Interviewer: How does the starting design, an 84-residue minibinder, sit on its target, a bacterial DeoR family transcriptional regulator?

The target sequence is: MVTNDFEITQLLIDASQCGVIHTGGTLCRENRSCVGESAARTLRHLAIDTAFISASGWDSRGIFTPDENKVTVKETVSQVSARSILLCDSSKYNQVATFMALPLTRFTTIITDRHLSDAAASHIARHACEVLRAG

The starting design is: LEYSQDAKGNRIELREDGDKYIATATAKNSKLQYALVAEVIAKFNLEIVEVEQLSETKLKVKLKKDEEIEKRGREPRIIALPSN

Here is the predicted structure of the unmutated complex.
């Protein structure tokens, strides 16, 4: 298991026996995680089968962030992964920011909640990837 | 049945359901729920086919064998969980 998140790392230490690689990098204190080029450099040495990538802002084009250090990490993990799954909240659908980190076509699957409209789900399914709504 | 838990009540159960599997993850938020599911996916070479949010703390996931990995007979699976 590979992560940049300290809460995920603590969970895996406490609840599992799996091997864990933490990327390190520049601390993002509000997210309790590491970002930036140092984190991305660690990821570039890995062959990843599946990535679960999250977003706080997205639309039918892609996922967005105001933080370039998050763009670097998300782009790099996508580049080194054979399969990418998006985890996102429907309340952040149509929330965009300065940087598009990844287009939706980079994901094989998007997992969101039941409040994503049928129209939005159908549009994404036609133009990008499978959509699963939790609920 | 397969499961794990910690002292904080973070928990995952895995059971077979015909040719599918049902995972139920209990943790304080979605990020940690999916981290528990991802470990089960890595350990048993599975892929997600359905998701259901049962409550704020409980996620139910239907899984199947990942046929691409099964065909390759590959080494242990590496899964990345970058945070937001």
């Amino acid at each position: 298991m590979v992560t940049n998140d300290f809460e995920i790392t603590q969970l895996l230490i406490d609840a599992s026996q799996c091997g864990v690689i933490h990327t390190g990098g520049t601390l993002c204190r509000e997210n309790r995680s590491c970002v930036g080029e140092s984190a991305a450099r660690t990821l570039r040495h890995l062959a990843i089968d599946t990535a679960f990538i999250s977003a706080s802002g997205w639309d039918s084009r892609g996922i967005f962030t105001p933080d370039e250090n998050k763009v670097t990490v998300k782009e790099t993990v996508s580049q080194v992964s054979a399969r990418s799954i998006l985890l996102c909240d429907s309340s952040k659908y149509n929330q965009v920011a300065t940087f598009m980190a990844l287009p939706l076509t980079r994901f094989t699957t998007i997992i969101t909640d039941r409040h994503l409209s049928d129209a939005a789900a159908s549009h994404i399914a036609r133009h990008a990837c499978e959509v699963l709504r939790a609920g | 049945l397969e499961y794990s838990q910690d002292a904080k009540g973070n928990r995952i159960e895995l059971r077979e359901d015909g040719d599918k599997y049902i995972a139920t993850a209990t943790a304080k938020n979605s990020k940690l729920q999916y981290a528990l599911v991802a470990e089960v996916i890595a350990k048993f070479n599975l892929e997600i086919v359905e998701v259901e949010q049962l409550s704020e703390t409980k996620l139910k996931v239907k899984l199947k064998k990942d046929e691409e990995i099964e065909k390759r007979g590959r080494e242990p699976r590496i899964i990345a969980l970058p945070s937001n």

Designer: The binder's strand 6, from I78 to P82, lies along the target's strands, making backbone hydrogen bonds with target V2, D49, T50 and F52. Binder helix 1 covers a hydrophobic surface that includes target I8, L11 and F52. Binder K28 and K31 form salt bridges with target E7, and binder R74 forms one with target D49. Every structure and binding effect discussed here is predicted by computation, not measured.

Interviewer: What happens with I to M at position 41, in binder helix 1?

Designer: Predicted binding is about the same. Binder I41 only grazes target F52, while the longer, more flexible methionine settles against the ring. That contact brings no clear benefit, so the starting design remains the current lead.

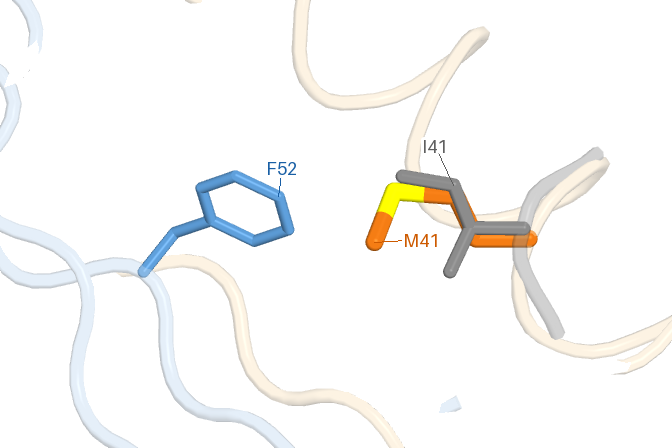
I to M at binder position 41 beside target F52, with the old side chain gray, the new one orange and target residues blue. Throughout, dashed lines are the polar contacts of just the one model drawn; the discussion ignores those that don't recur across predictions.

Interviewer: What about S to D at position 4, A to M at position 42 and I to L at position 79 together?

Designer: Computed binding holds level. Binder position 4, in strand 1, stays at the fringe of target A15, while M42 in helix 1 reaches target M1 and C18. Binder L79 trades backbone pairing with target V2 for pairing with T50 and F52, which suggests that the strand shifts. None of these substitutions is kept.

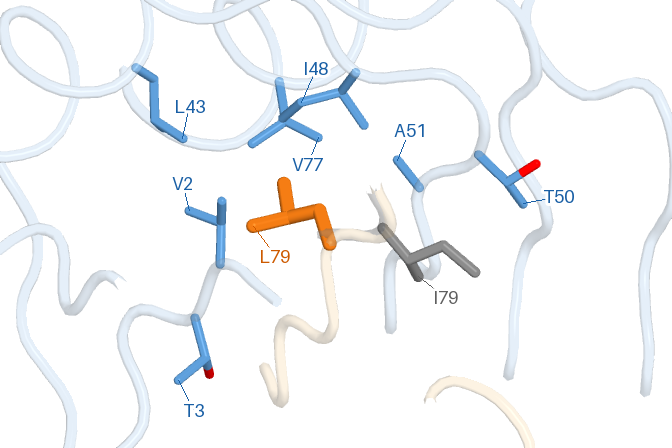
I to L at binder position 79, with target V2, I48, T50, A51 and V77.

Interviewer: And A to P at position 35, within helix 1?

Designer: Predicted binding is essentially unchanged. Proline rests against target I8 just as alanine does. It lacks a backbone amide hydrogen and often strains a helix, but no clear penalty appears here. The current lead keeps alanine.

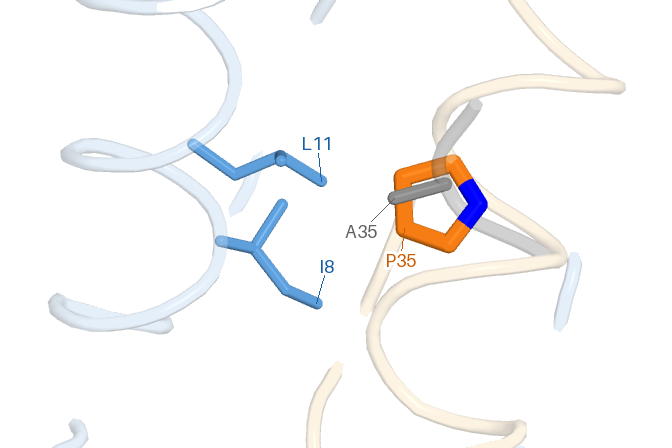
A to P at binder position 35, with target I8 and L11.

Interviewer: In strand 6, what does L to T at position 81 do?

Designer: It is expected to leave affinity much as it is. Binder L81 touches target M1, I8 and F52 and pairs with the backbone of V2. The smaller, polar threonine gives those up and pairs with target F52, while binder P82 gains a backbone hydrogen bond to target S54. The new bonds may offset the lost packing. Leucine stays.

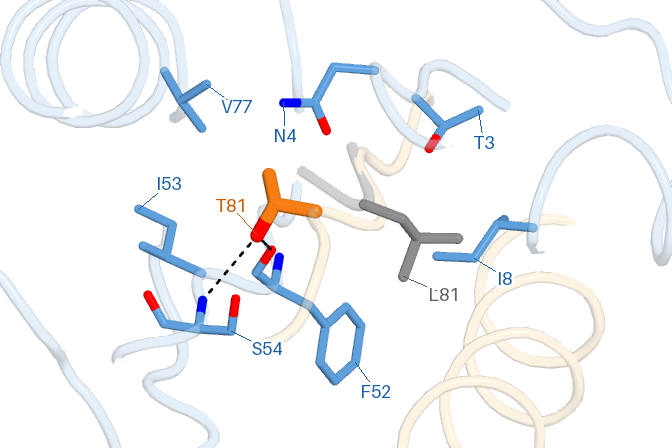
L to T at binder position 81, with target T3, I8, F52 and S54.

Interviewer: How about A to M at position 80, next door?

Designer: Computed binding hardly moves. Binder A80 faces target I48 and A51 and pairs with T50 and F52. Methionine instead pairs with target V2 and lies against I8 and F52, much as binder L81 does in the current lead. The strand apparently slides to accommodate the larger side chain, and the substitution is not carried forward.

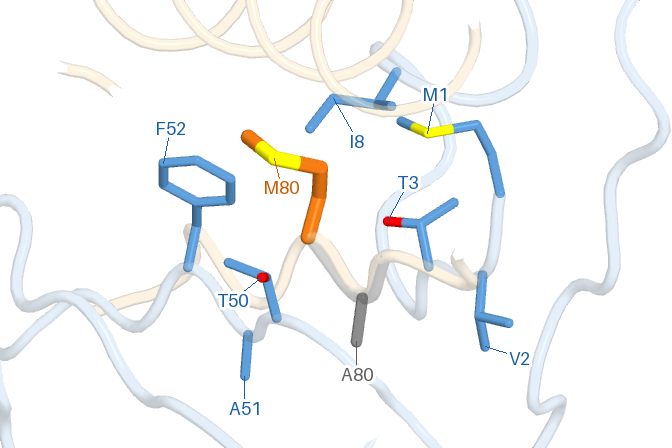
A to M at binder position 80, with target V2, I8, T50, A51 and F52.

Interviewer: What comes of N to R at position 84, the binder's C-terminus?

Designer: There is no clear change in predicted binding. Binder N84 makes hydrogen bonds with target N31, S54, S56 and K70, whereas arginine only skims the surface. Losing those bonds at so little cost suggests that this terminal residue contributes little. The current lead retains asparagine.

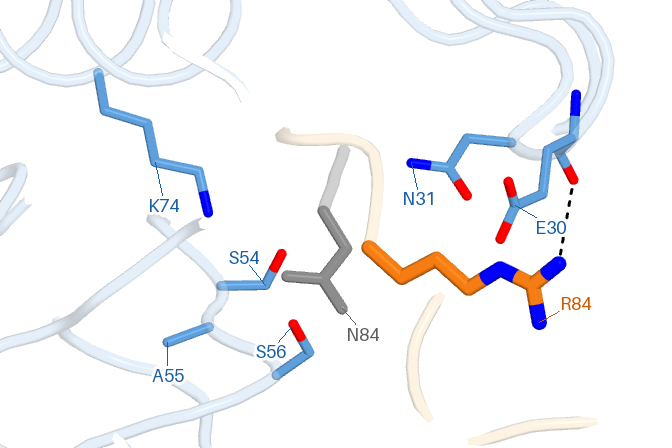
N to R at binder position 84, with target N31, S54, S56 and K74.

Interviewer: And P to V at position 82, at the end of strand 6?

Designer: Computed binding goes up. Proline leans on target F52 and I53, but its backbone nitrogen cannot donate a hydrogen bond. Valine pairs with the backbone of target F52 and S54 and puts its side chain against V77. The likely explanation is that a residue with a free amide and a preference for strands extends the pairing between the proteins. This design becomes the current lead.

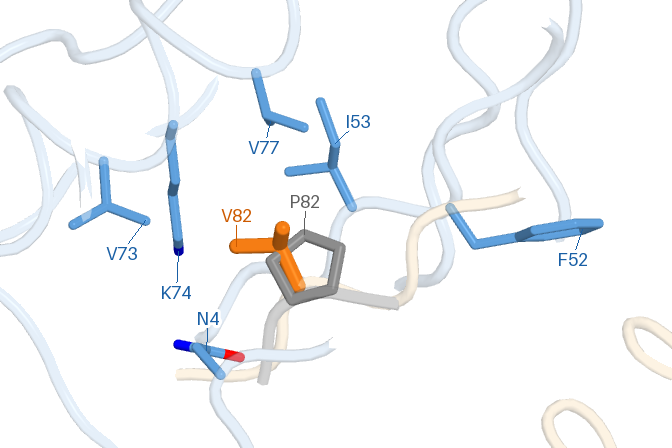
P to V at binder position 82, with target F52, I53, V73 and V77.

Interviewer: From there, what about L to M at position 1, V to I at position 82 and S to F at position 83?

Designer: Predicted binding stays close to that of the current lead. Binder position 1 has no lasting contact either way. Binder I82 preserves the backbone pairing and reaches further, to target N4, L43 and V73. Binder F83 exchanges serine's hydrogen bond with target D5 for contact with I8, S54 and L87. The added bulk yields no net gain, so these substitutions are dropped.

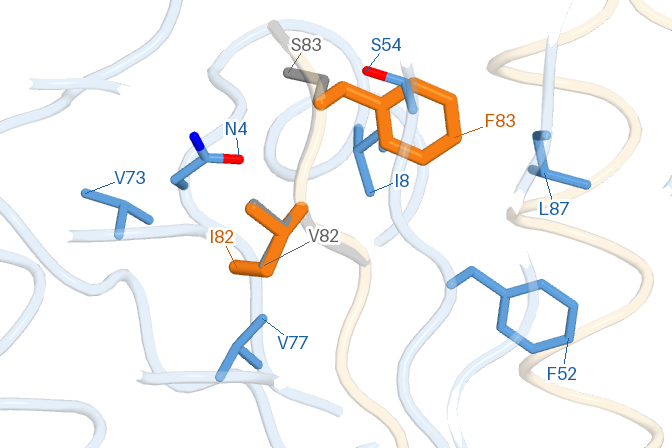
V to I at binder position 82 and S to F at position 83, with target N4, I8, V73, V77 and L87.

Interviewer: Back in helix 1, what does E to Q at position 39 do?

Designer: Expected affinity is about the same. Glutamine sits against target L12, S16 and C18 as glutamate does, but loses the hydrogen bond to S16. Neither that bond nor the negative charge seems essential. The current lead keeps E39.

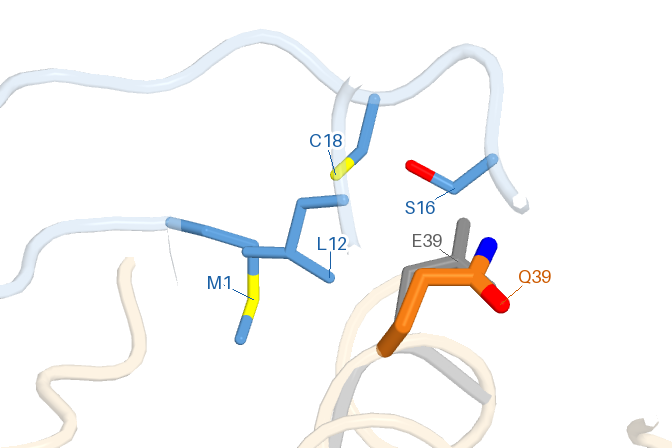
E to Q at binder position 39, with target L12, S16 and C18.

Interviewer: And I to V at position 78?

Designer: Computed binding is steady. Valine is one carbon smaller, yet still touches target I48 and pairs with the backbone of D49. Both branched residues suit a strand, which may explain the tolerance. The substitution is not adopted.

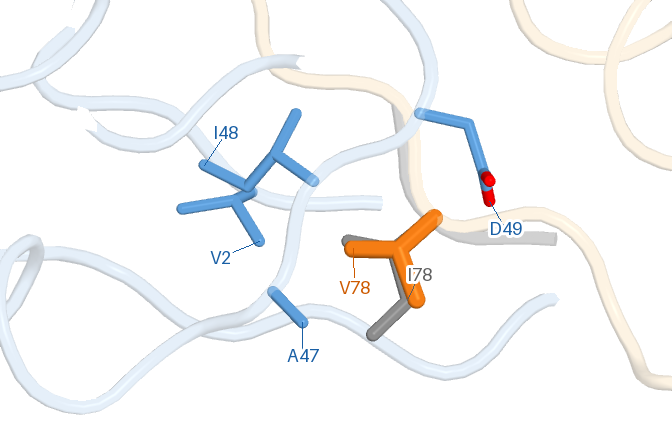
I to V at binder position 78, with target V2, I48 and D49.

Interviewer: What about combining A to S at position 38, E to D at position 50 and V to A at position 51?

Designer: Together they leave predicted binding roughly unchanged. Binder S38 loosens the helix's contact with target F52. In strand 4, binder D50 only brushes target L132, and binder A51 largely withdraws from target I111, L132 and A134. The contacts do not explain why thinner packing costs so little. The current lead stands.

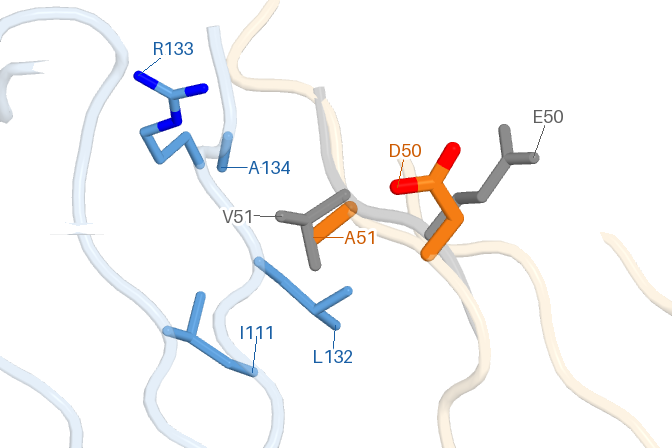
V to A at binder position 51 and E to D at position 50, with target I111, L132, R133 and A134.

Interviewer: How does a design fare with E to S at position 39, I to Q at position 78 and L to Y at position 81?

Designer: Its computed binding is comparable to the current lead's. Binder S39 loses most of glutamate's contacts. Binder Q78 hydrogen bonds to the backbone of target M1 and touches V2 in place of I48. Binder Y81 keeps the strand pairing and exchanges target M1 for L87. Gains and losses may cancel, and none of the substitutions is retained from this design.

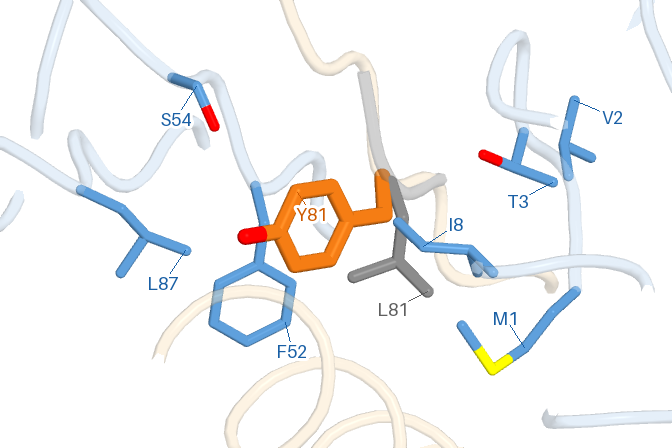
L to Y at binder position 81, with target M1, V2, I8, F52 and L87.

Interviewer: What about A to G at position 7, R to Q at position 77 and I to Q at position 78?

Designer: This combination is expected to enhance affinity. Binder R77, in the loop before strand 6, scarcely reaches target D49, whereas Q77 rests against it and hydrogen bonds to target T50. Binder Q78 keeps the contacts with target I48 and D49, and adds packing against V2, backbone pairing with T50 and a hydrogen bond to the backbone of M1. Binder G7 has no lasting contact, though neighboring K8 gains a salt bridge with target D14.

The glutamines may secure the start of the strand, and glycine may let its loop adjust, but no substitution can be credited alone. All three join V82 in the current lead.

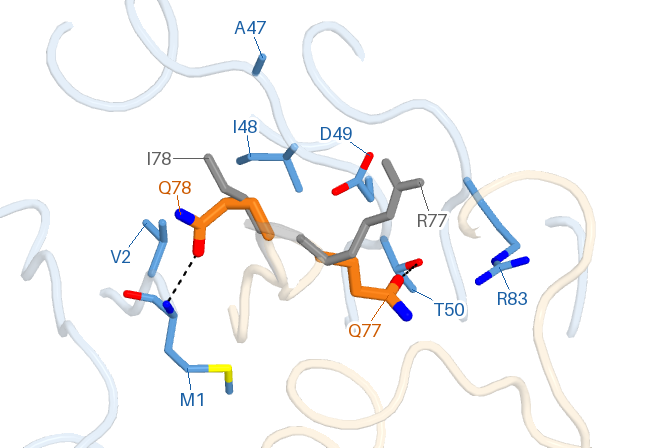
I to Q at binder position 78 and R to Q at position 77, with target M1, V2, I48, D49 and T50.

Interviewer: What does S to G at position 83 do in the binder's tail?

Designer: Predicted binding shows little difference. Glycine loses serine's hydrogen bond and packing with target D5 but keeps the backbone bond to target N4. The side chain therefore seems dispensable, though the current lead retains it.

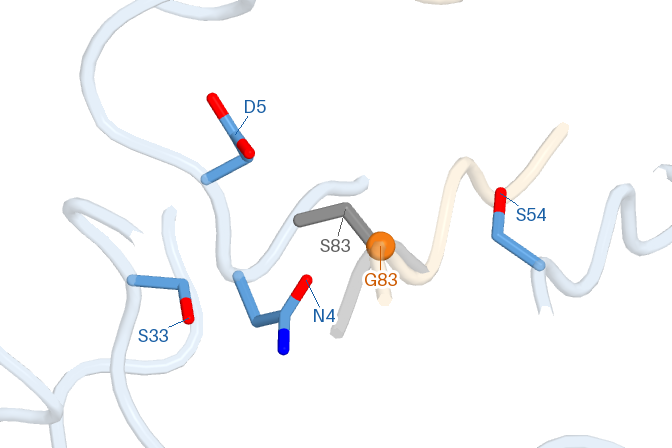
S to G at binder position 83, with target N4, D5, S33 and S54.

Interviewer: And E to S at position 39, I to M at position 41 and S to G at position 83 together?

Designer: Computed binding again stays about level. Binder S39 gives up the hydrogen bond to target S16, and binder G83 the one to target D5, while binder M41 meets target F52. This fits the earlier signs that these positions are tolerant. The design is set aside.

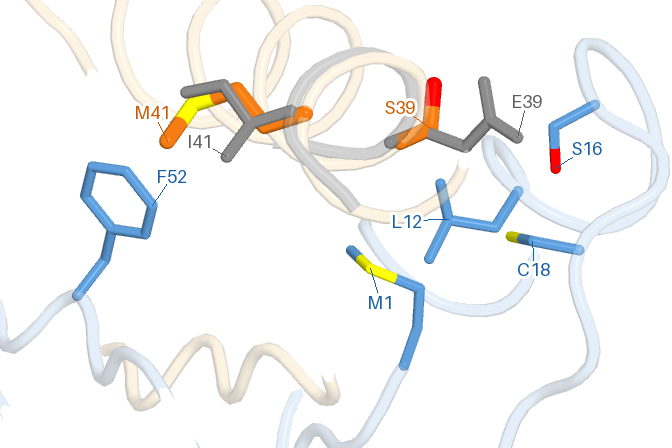
E to S at binder position 39 and I to M at position 41, with target L12, S16, C18 and F52.

Interviewer: In helix 2, what about I to V at position 69?

Designer: No real shift in affinity is expected. Both side chains lie against target D49, so the shorter one appears sufficient for that contact. Isoleucine stays.

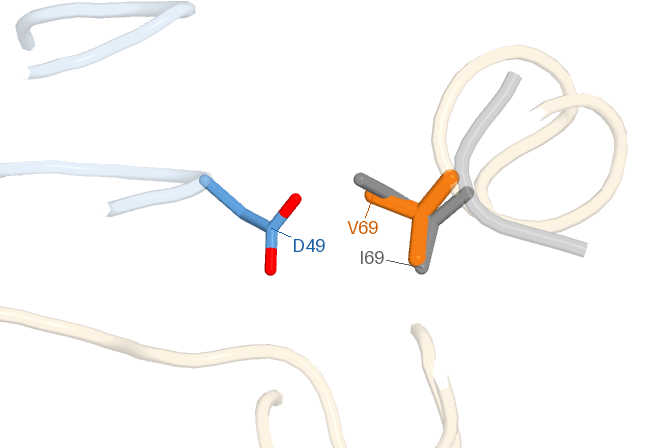
I to V at binder position 69, with target D49.

Interviewer: What does I to M at position 41 do by itself in the current lead?

Designer: Predicted binding is effectively unchanged, as it is in the starting design. Methionine again makes fuller contact with target F52. Elsewhere, strand 6 gains some packing and binder R74 loses its salt bridge with target D49. The substitution is not kept.

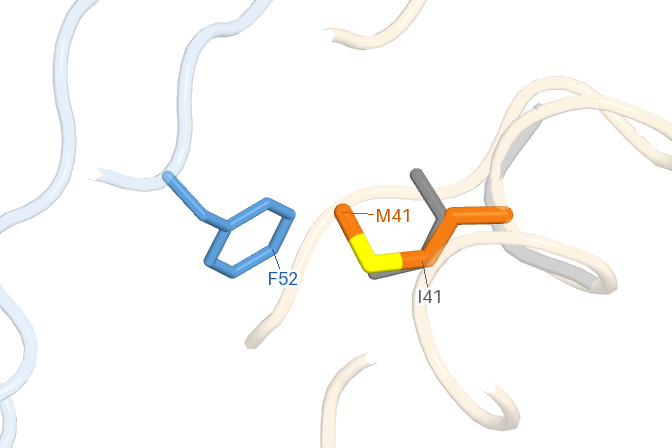
I to M at binder position 41, with target F52.

Interviewer: Which design is best overall?

Designer: It is the one with A to G at position 7, R to Q at position 77, I to Q at position 78 and P to V at position 82. Its predicted binding is improved over the start, and its interface is modelled with confidence.

Its sequence is: LEYSQDGKGNRIELREDGDKYIATATAKNSKLQYALVAEVIAKFNLEIVEVEQLSETKLKVKLKKDEEIEKRGREPQQIALVSN

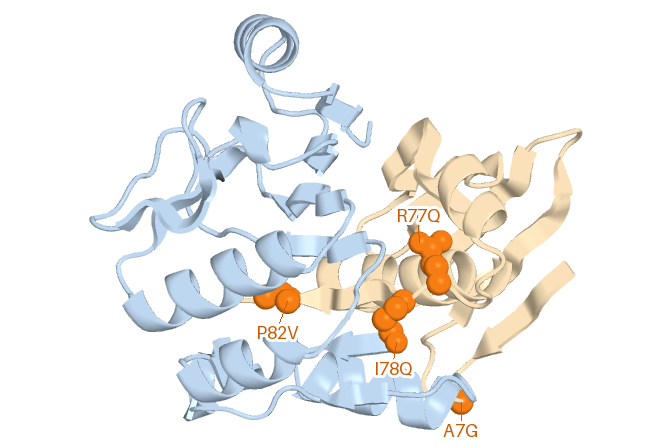
The whole final complex, with the target pale blue, the binder pale orange and side chains that differ from the start as orange spheres.

Interviewer: So what does this target want from a binder?

Designer: The predictions favor a strand at binder positions 78 to 82 that pairs with target V2 and the stretch from D49 to S54. Position 82 suits a branched hydrophobic residue with a free backbone amide, such as valine, so proline is the residue to avoid there. Glutamines at binder positions 77 and 78 are favored in combination with G7. In between, binder I79, A80 and L81 supply hydrophobic packing, and substitutions there can rearrange the pairing without a computed gain.

Around that strand, the best design keeps binder L32, Y34, L36 and I48 against the target's hydrophobic surface and lysines near target D5 and E7, although no substitution tests their importance. Binder positions 39, 41, 83 and 84 tolerate the alternatives tried. The predictions give little reason to add hydrophobic bulk simply to touch more of the target, and instead favor designs with fuller hydrogen bonding at both ends of the strand.